The starting design is a 71-residue minibinder that rests its second helix against an RNA 2',3'-cyclic phosphodiesterase from Bacillota. Its structures are computed, and whether a change helps or harms binding is a prediction that no experiment has checked.

Target sequence: MGAKQHRSVTQHLFCILKDIEAALHIDGVINMRLFIAINFDGQVKSNIDNIIKIIEKYANQGRFVKKEHLHLTLEFLGEIAEERVEDITSAMEVLNSAPFTISLSSIGFFKGRDGHIYWLGITENKDLMDMQEELHDLLLERAFKLENRKYKPHVTIGRKVKMVNAFNLDELKESIREIQIPVNSIELMKSERIDGKLVYTEIFSKALRS

Starting binder sequence: QDLDLFLSKRNLNELKAEVARARERVAAAGGGGERAAAERELAELENKLQFYQLMYHDAMISGDIDPDDDQ

This is the structural model for those sequences.
Amino acid sequence: MGAKQHRSVTQHLFCILKDIEAALHIDGVINMRLFIAINFDGQVKSNIDNIIKIIEKYANQGRFVKKEHLHLTLEFLGEIAEERVEDITSAMEVLNSAPFTISLSSIGFFKGRDGHIYWLGITENKDLMDMQEELHDLLLERAFKLENRKYKPHVTIGRKVKMVNAFNLDELKESIREIQIPVNSIELMKSERIDGKLVYTEIFSKALRS
Amino acid sequence: QDLDLFLSKRNLNELKAEVARARERVAAAGGGGERAAAERELAELENKLQFYQLMYHDAMISGDIDPDDDQ
Repeated sequence: MGAKQHRSVTQHLFCILKDIEAALHIDGVINMRLFIAINFDGQVKSNIDNIIKIIEKYANQGRFVKKEHLHLTLEFLGEIAEERVEDITSAMEVLNSAPFTISLSSIGFFKGRDGHIYWLGITENKDLMDMQEELHDLLLERAFKLENRKYKPHVTIGRKVKMVNAFNLDELKESIREIQIPVNSIELMKSERIDGKLVYTEIFSKALRS
Repeated sequence: QDLDLFLSKRNLNELKAEVARARERVAAAGGGGERAAAERELAELENKLQFYQLMYHDAMISGDIDPDDDQ
């Protein structure tokens, strides 16, 4: 009775599989750590990496961001079930922003108990703020749980940084202010550790249109 | 900006709770100086929470914090 197996037996197996699926739908569902970001071209990454290398010379401790991991976050989504990805990409597809350019403006840090967190600021930009607000609202319409806080754009460049001597960060300001970042697309990114290494994987890219 | 906090989910939740209590103090304040002092405390805590959460999200993205490790 293979394909001829009694219908009752086949229905019992189907019910058992459904029960197993229900038992496995709990917190054990495969989640992905997702964020939406502006990525940089090679020249922008190299210019930022040069700033990082200068700071690194004056640090005796730090976890500096690798060139390939540099980005500007638009939205942190957190741990997202794989079946929700299409809801995110549909929001990104309807985004109505045209391409624009942003400029770096400053360098700063926040004190942390294990060392400082260093970041580059962004010159106030209406196109960036409007795009992020539109994206945020589109995600809220799709029932994502997001923090309702003012967006503060920045590029993180190092964590747990301890400087040996006072380095005058003002010496970097003019070099930082020369860096312009063309924004022609935004990407849905997955963050994971593969064999202990941080890997960002592009899940989807939305090209901005004029 | 001075976070003076170790980045963790527990500390984030404690800061959120502190903000919630500060909101209650504003709602319970009579007026005048008492209300003004409560409102200043709330504004400071809300600003601190905003920066803390920003840095916490950055750390999650960089894999420096794993929610499964950070009870």

Along that helix, binder F51 and M55 lie against target F110, binder D58 hydrogen-bonds to target H154 and T156, and binder I61 sits among target F35, T73, F76 and Y200. Beyond it, binder D64 forms salt bridges with target R63, R159 and R193. The binder's N-terminal loop runs beside target F110, K111 and R113.

The first variant, Q to Y at position 1 with M to R at position 55, is predicted to be neutral relative to the start. The tyrosine loses the glutamine's contact with target F110. The arginine leaves target H154 but still lies against F110 and I117, so its long aliphatic stem may partly substitute for methionine. Neither change is kept.

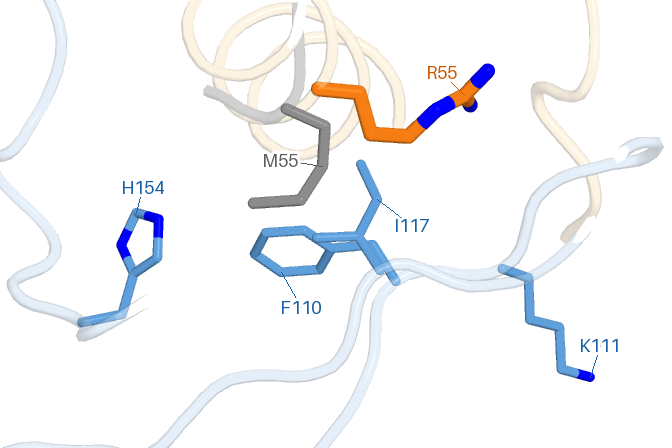
M to R at position 55, with the old side chain in gray, the new one in orange, and target F110, K111, I117 and H154 in blue. Dashes in these pictures mark polar contacts in a single prediction; a bond that most other predictions lack is treated as absent in the text.

Combining Q to F at position 1 with I to W at position 65 is predicted to be deleterious. Both sit in loops: the phenylalanine only grazes target F110, while the tryptophan makes fuller contact with target R33. Binder M60 loses its packing against that arginine, suggesting that the bulky ring displaces an existing interaction.

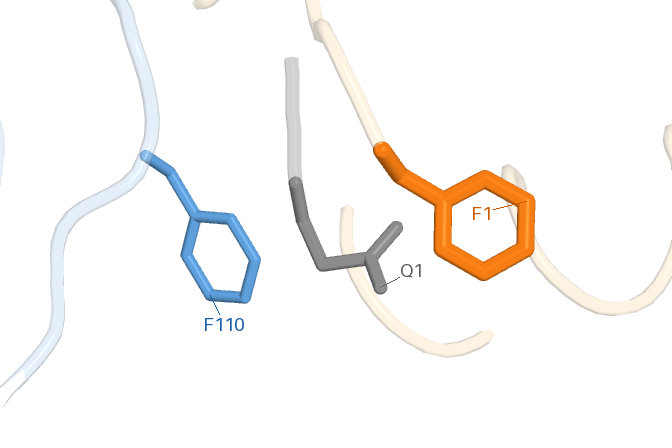
Q to F at position 1, beside target F110.

F to G at position 6 and Q to N at position 50 are together predicted to be neutral. Glycine gives up the loop's contact with target R113, and the shorter amide loses its packing against target R149 and K152 and its hydrogen bond to the K150 backbone. These contacts appear dispensable.

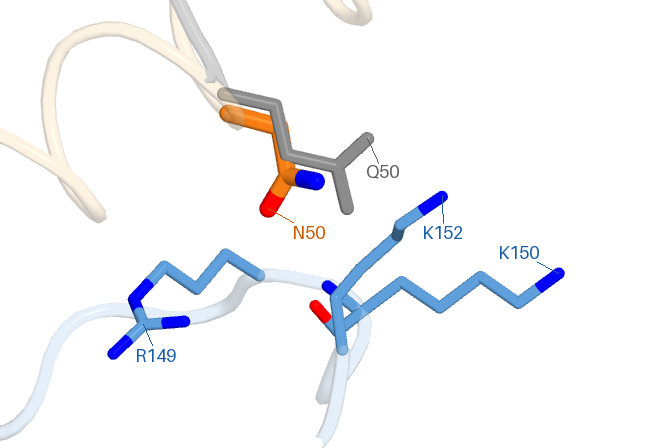
Q to N at position 50, with target R149, K150 and K152.

A variant with L to M at position 49 and A to L at position 59 is predicted to be deleterious. The methionine finds no stable partner. The leucine reaches target I117 and R159, but neighboring binder D58 loses its backbone hydrogen bond to target R159 and its packing against H154. Extra bulk here may unseat the helix.

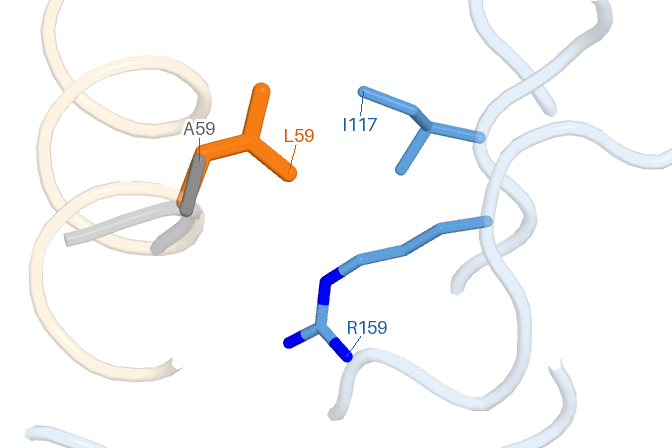
A to L at position 59, with target I117 and R159.

The pair F to Y at position 6 and K to R at position 16 is predicted to be neutral, leaving the start as the best design so far. Both preserve the local chemistry: an aromatic ring still meets target R113, and a positive charge on the first helix still pairs with target E147.

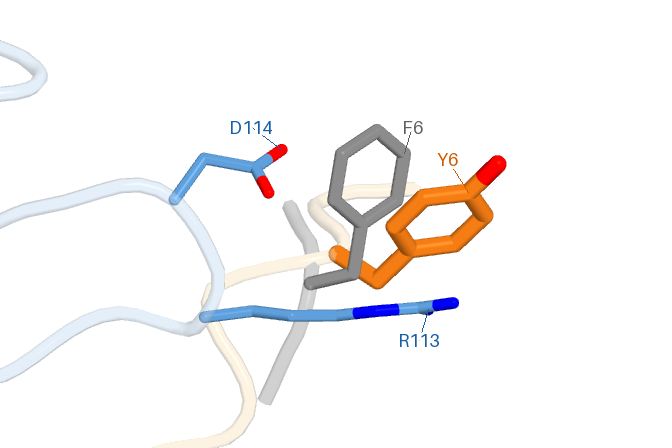
F to Y at position 6, near target R113 and D114.

Changing Q to S at position 50 and F to W at position 51 is predicted to be beneficial. Serine retains only the contact with target K152. Where phenylalanine met target F110 alone, tryptophan also reaches W119, K152 and H154. Its broader ring plausibly fills this largely aromatic patch better, although the changes are not tested separately. Both are carried forward.

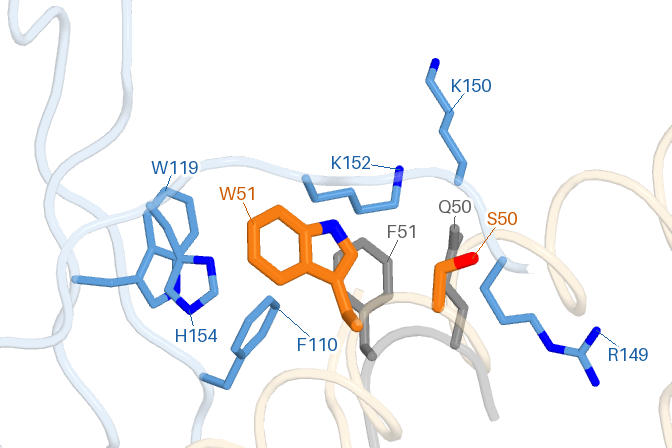
F to W at position 51 and Q to S at position 50, with target F110, W119, R149, K150, K152 and H154.

On this new background, S to A at position 50 with M to A at position 55 is predicted to be deleterious. Binder A50 still touches target K152, whereas binder A55 falls short of target F110 and H154 and only brushes I117. Losing methionine's hydrophobic reach is the likelier cause, consistent with the earlier tolerance of a long arginine.

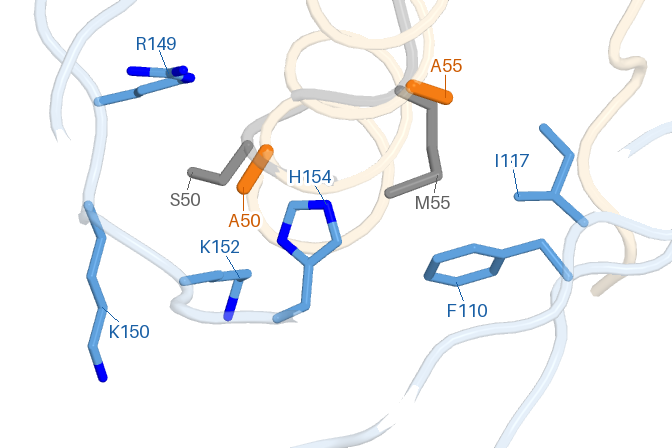
M to A at position 55 and S to A at position 50, with target residues including F110, I117, K152 and H154.

L to R at position 5 together with M to G at position 60 is predicted to be strongly deleterious. In the best design so far, binder L5 nestles among target F110, K111, G112, H116 and I117; arginine holds none of these contacts. Glycine keeps the backbone hydrogen bond to target R33 but has no side chain to cover F76. A charge at a hydrophobic site, lost packing and a more flexible helix could all contribute.

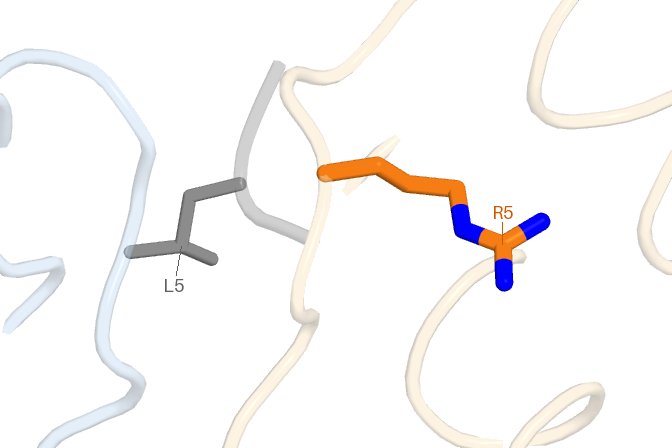
L to R at position 5, with the old binder overlaid on the new pose and no target residue near enough to draw.

The variant carrying A to T at position 59 and I to L at position 61 is predicted to be deleterious. Threonine gains a hydrogen bond to target R159, but binder D64 loses its salt bridge to that residue. Leucine trades isoleucine's contact with target Y200 for one with R33, hinting that shape matters in this pocket as well as hydrophobicity.

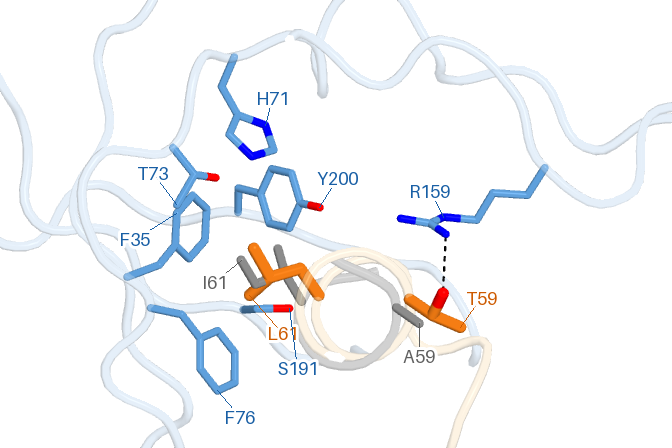
I to L at position 61 and A to T at position 59, with target residues including F35, F76, R159 and Y200.

Pairing F to N at position 6 with M to L at position 60 is predicted to be beneficial. Position 6 has no lasting target contact before or after, and leucine, like methionine, leans on target F76 while its backbone bonds to R33. The contacts do not explain the gain. Both changes join the best design so far.

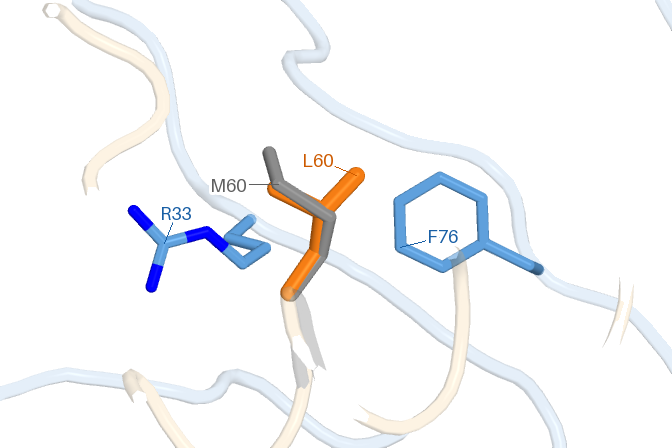
M to L at position 60, with target R33 and F76.

Next, W to M at position 51 with H to Q at position 57 is predicted to be deleterious. Methionine keeps target F110 but loses W119 and K152. Glutamine stays against target F76 and exchanges contact with E147 for a hydrogen bond to R149. The loss of the broad indole surface is a plausible cause.

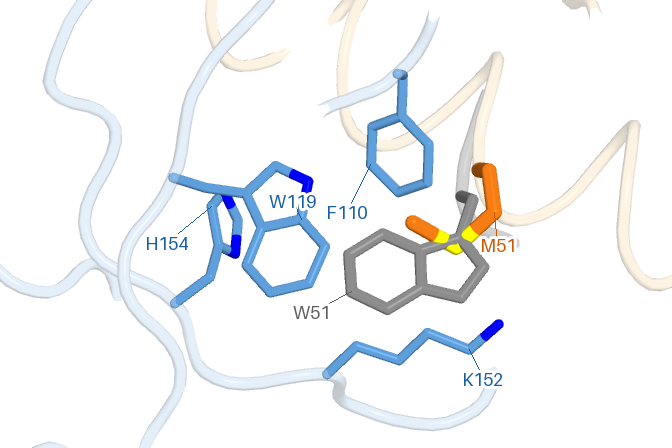
W to M at position 51, with target F110, W119, K152 and H154.

W to Q at position 51 combined with I to M at position 61 is predicted to be strongly deleterious. Of the tryptophan's partners, the polar glutamine retains only target F110, and methionine touches target T73 in place of Y200. Disturbing two aromatic patches at once may account for the size of the effect.

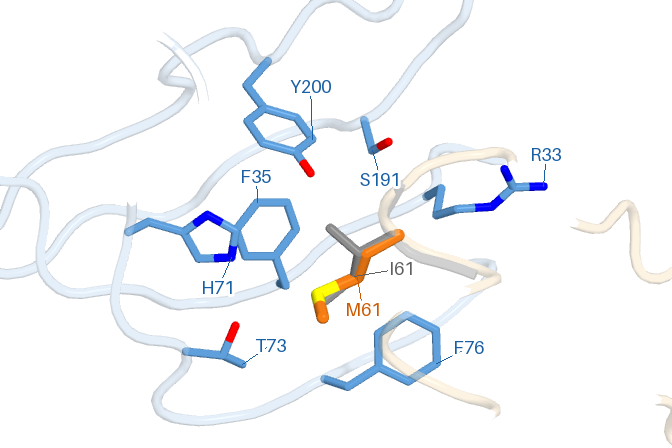
I to M at position 61, with target residues including F35, T73, F76 and Y200.

Introducing L to W at position 54 and D to Q at position 58 is predicted to be beneficial. Leucine lies against target R149, K152 and H154; tryptophan leaves H154 but adds L74, E75, Y151 and a hydrogen bond to the K150 backbone. The longer, uncharged glutamine bonds to target H71 and T73 instead of H154 and T156, keeping the backbone bond to R159. Either wider packing or new polar partners could be responsible, and both changes are kept.

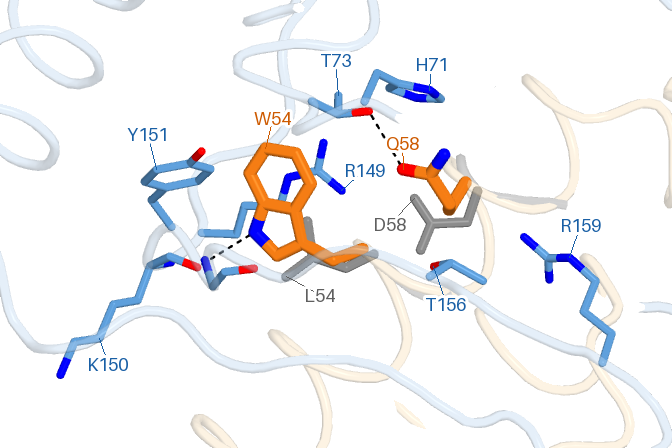
L to W at position 54 and D to Q at position 58, with target residues including H71, T73, R149, K150, Y151 and K152.

D to E at position 4 with W to S at position 54 is predicted to be neutral and is not adopted. Glutamate makes fuller contact with target K111, while serine surrenders the tryptophan's extensive packing. Unless the glutamate compensates, that packing matters less than its extent suggests, which points tentatively to binder Q58 as the source of the preceding gain.

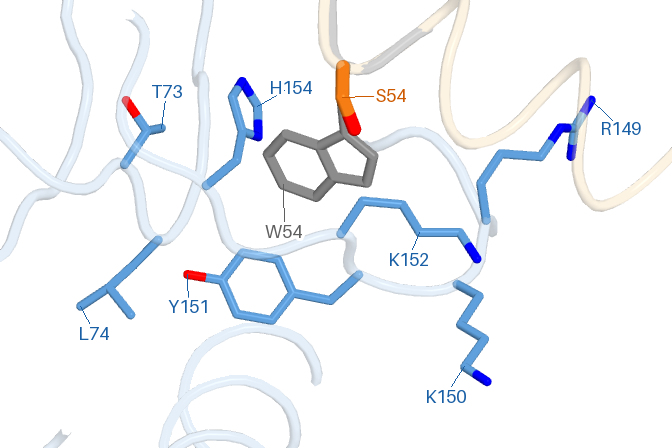
W to S at position 54, with target residues including L74, R149, Y151, K152 and H154.

The combination of Q to Y at position 1 and L to V at position 7 is predicted to be deleterious. Tyrosine settles against target F110, which glutamine only skims, while the shorter valine loses a glancing contact with target I117. Binder W54, M55 and I61 also lose some packing, so the loop may influence how the helix sits.

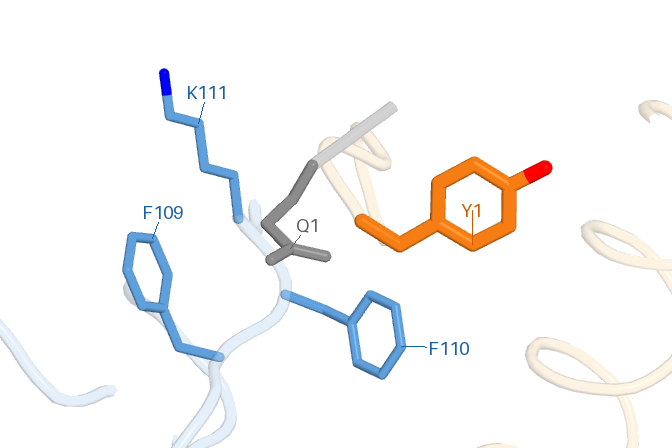
Q to Y at position 1, with target F109, F110 and K111.

The best design overall carries N6, S50, W51, W54, Q58 and L60. Its predicted binding is far better than that of the start, and its interface is modelled with confidence.

Final binder sequence: QDLDLNLSKRNLNELKAEVARARERVAAAGGGGERAAAERELAELENKLSWYQWMYHQALISGDIDPDDDQ

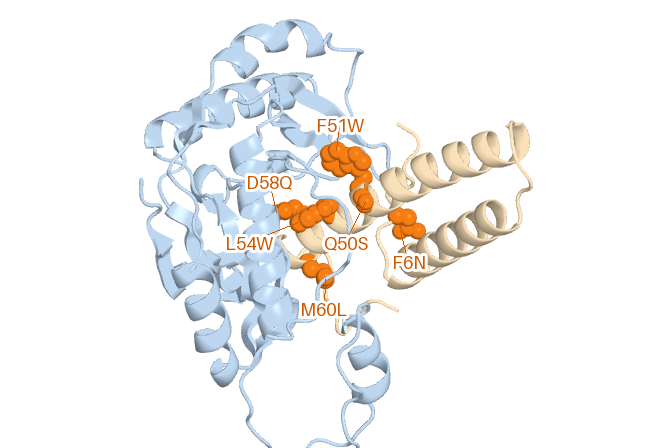
The final complex, with the target in pale blue, the binder in pale orange, and side chains that differ from the start as orange spheres.

Against this target, the predictions favor a binder helix with tryptophan at position 51 for the patch around target F110 and W119, a long side chain at 55, leucine at 60 against target F76, and isoleucine at 61 reaching target Y200. They favor glutamine at binder position 58, bonding to target H71 and T73, alongside position 54, where tryptophan fits but serine appears tolerable. In the binder's loops, they support keeping hydrophobic L5 and L7, and acidic D64 facing the target's arginines. Binder positions 6 and 50 seem permissive. Because the changes come in pairs, individual cautions are inferences, but the predictions disfavor charge at 5, smaller side chains at 51, truncation at 55 or 60, added bulk at 59 or 65, and reshaping the side chain at 61.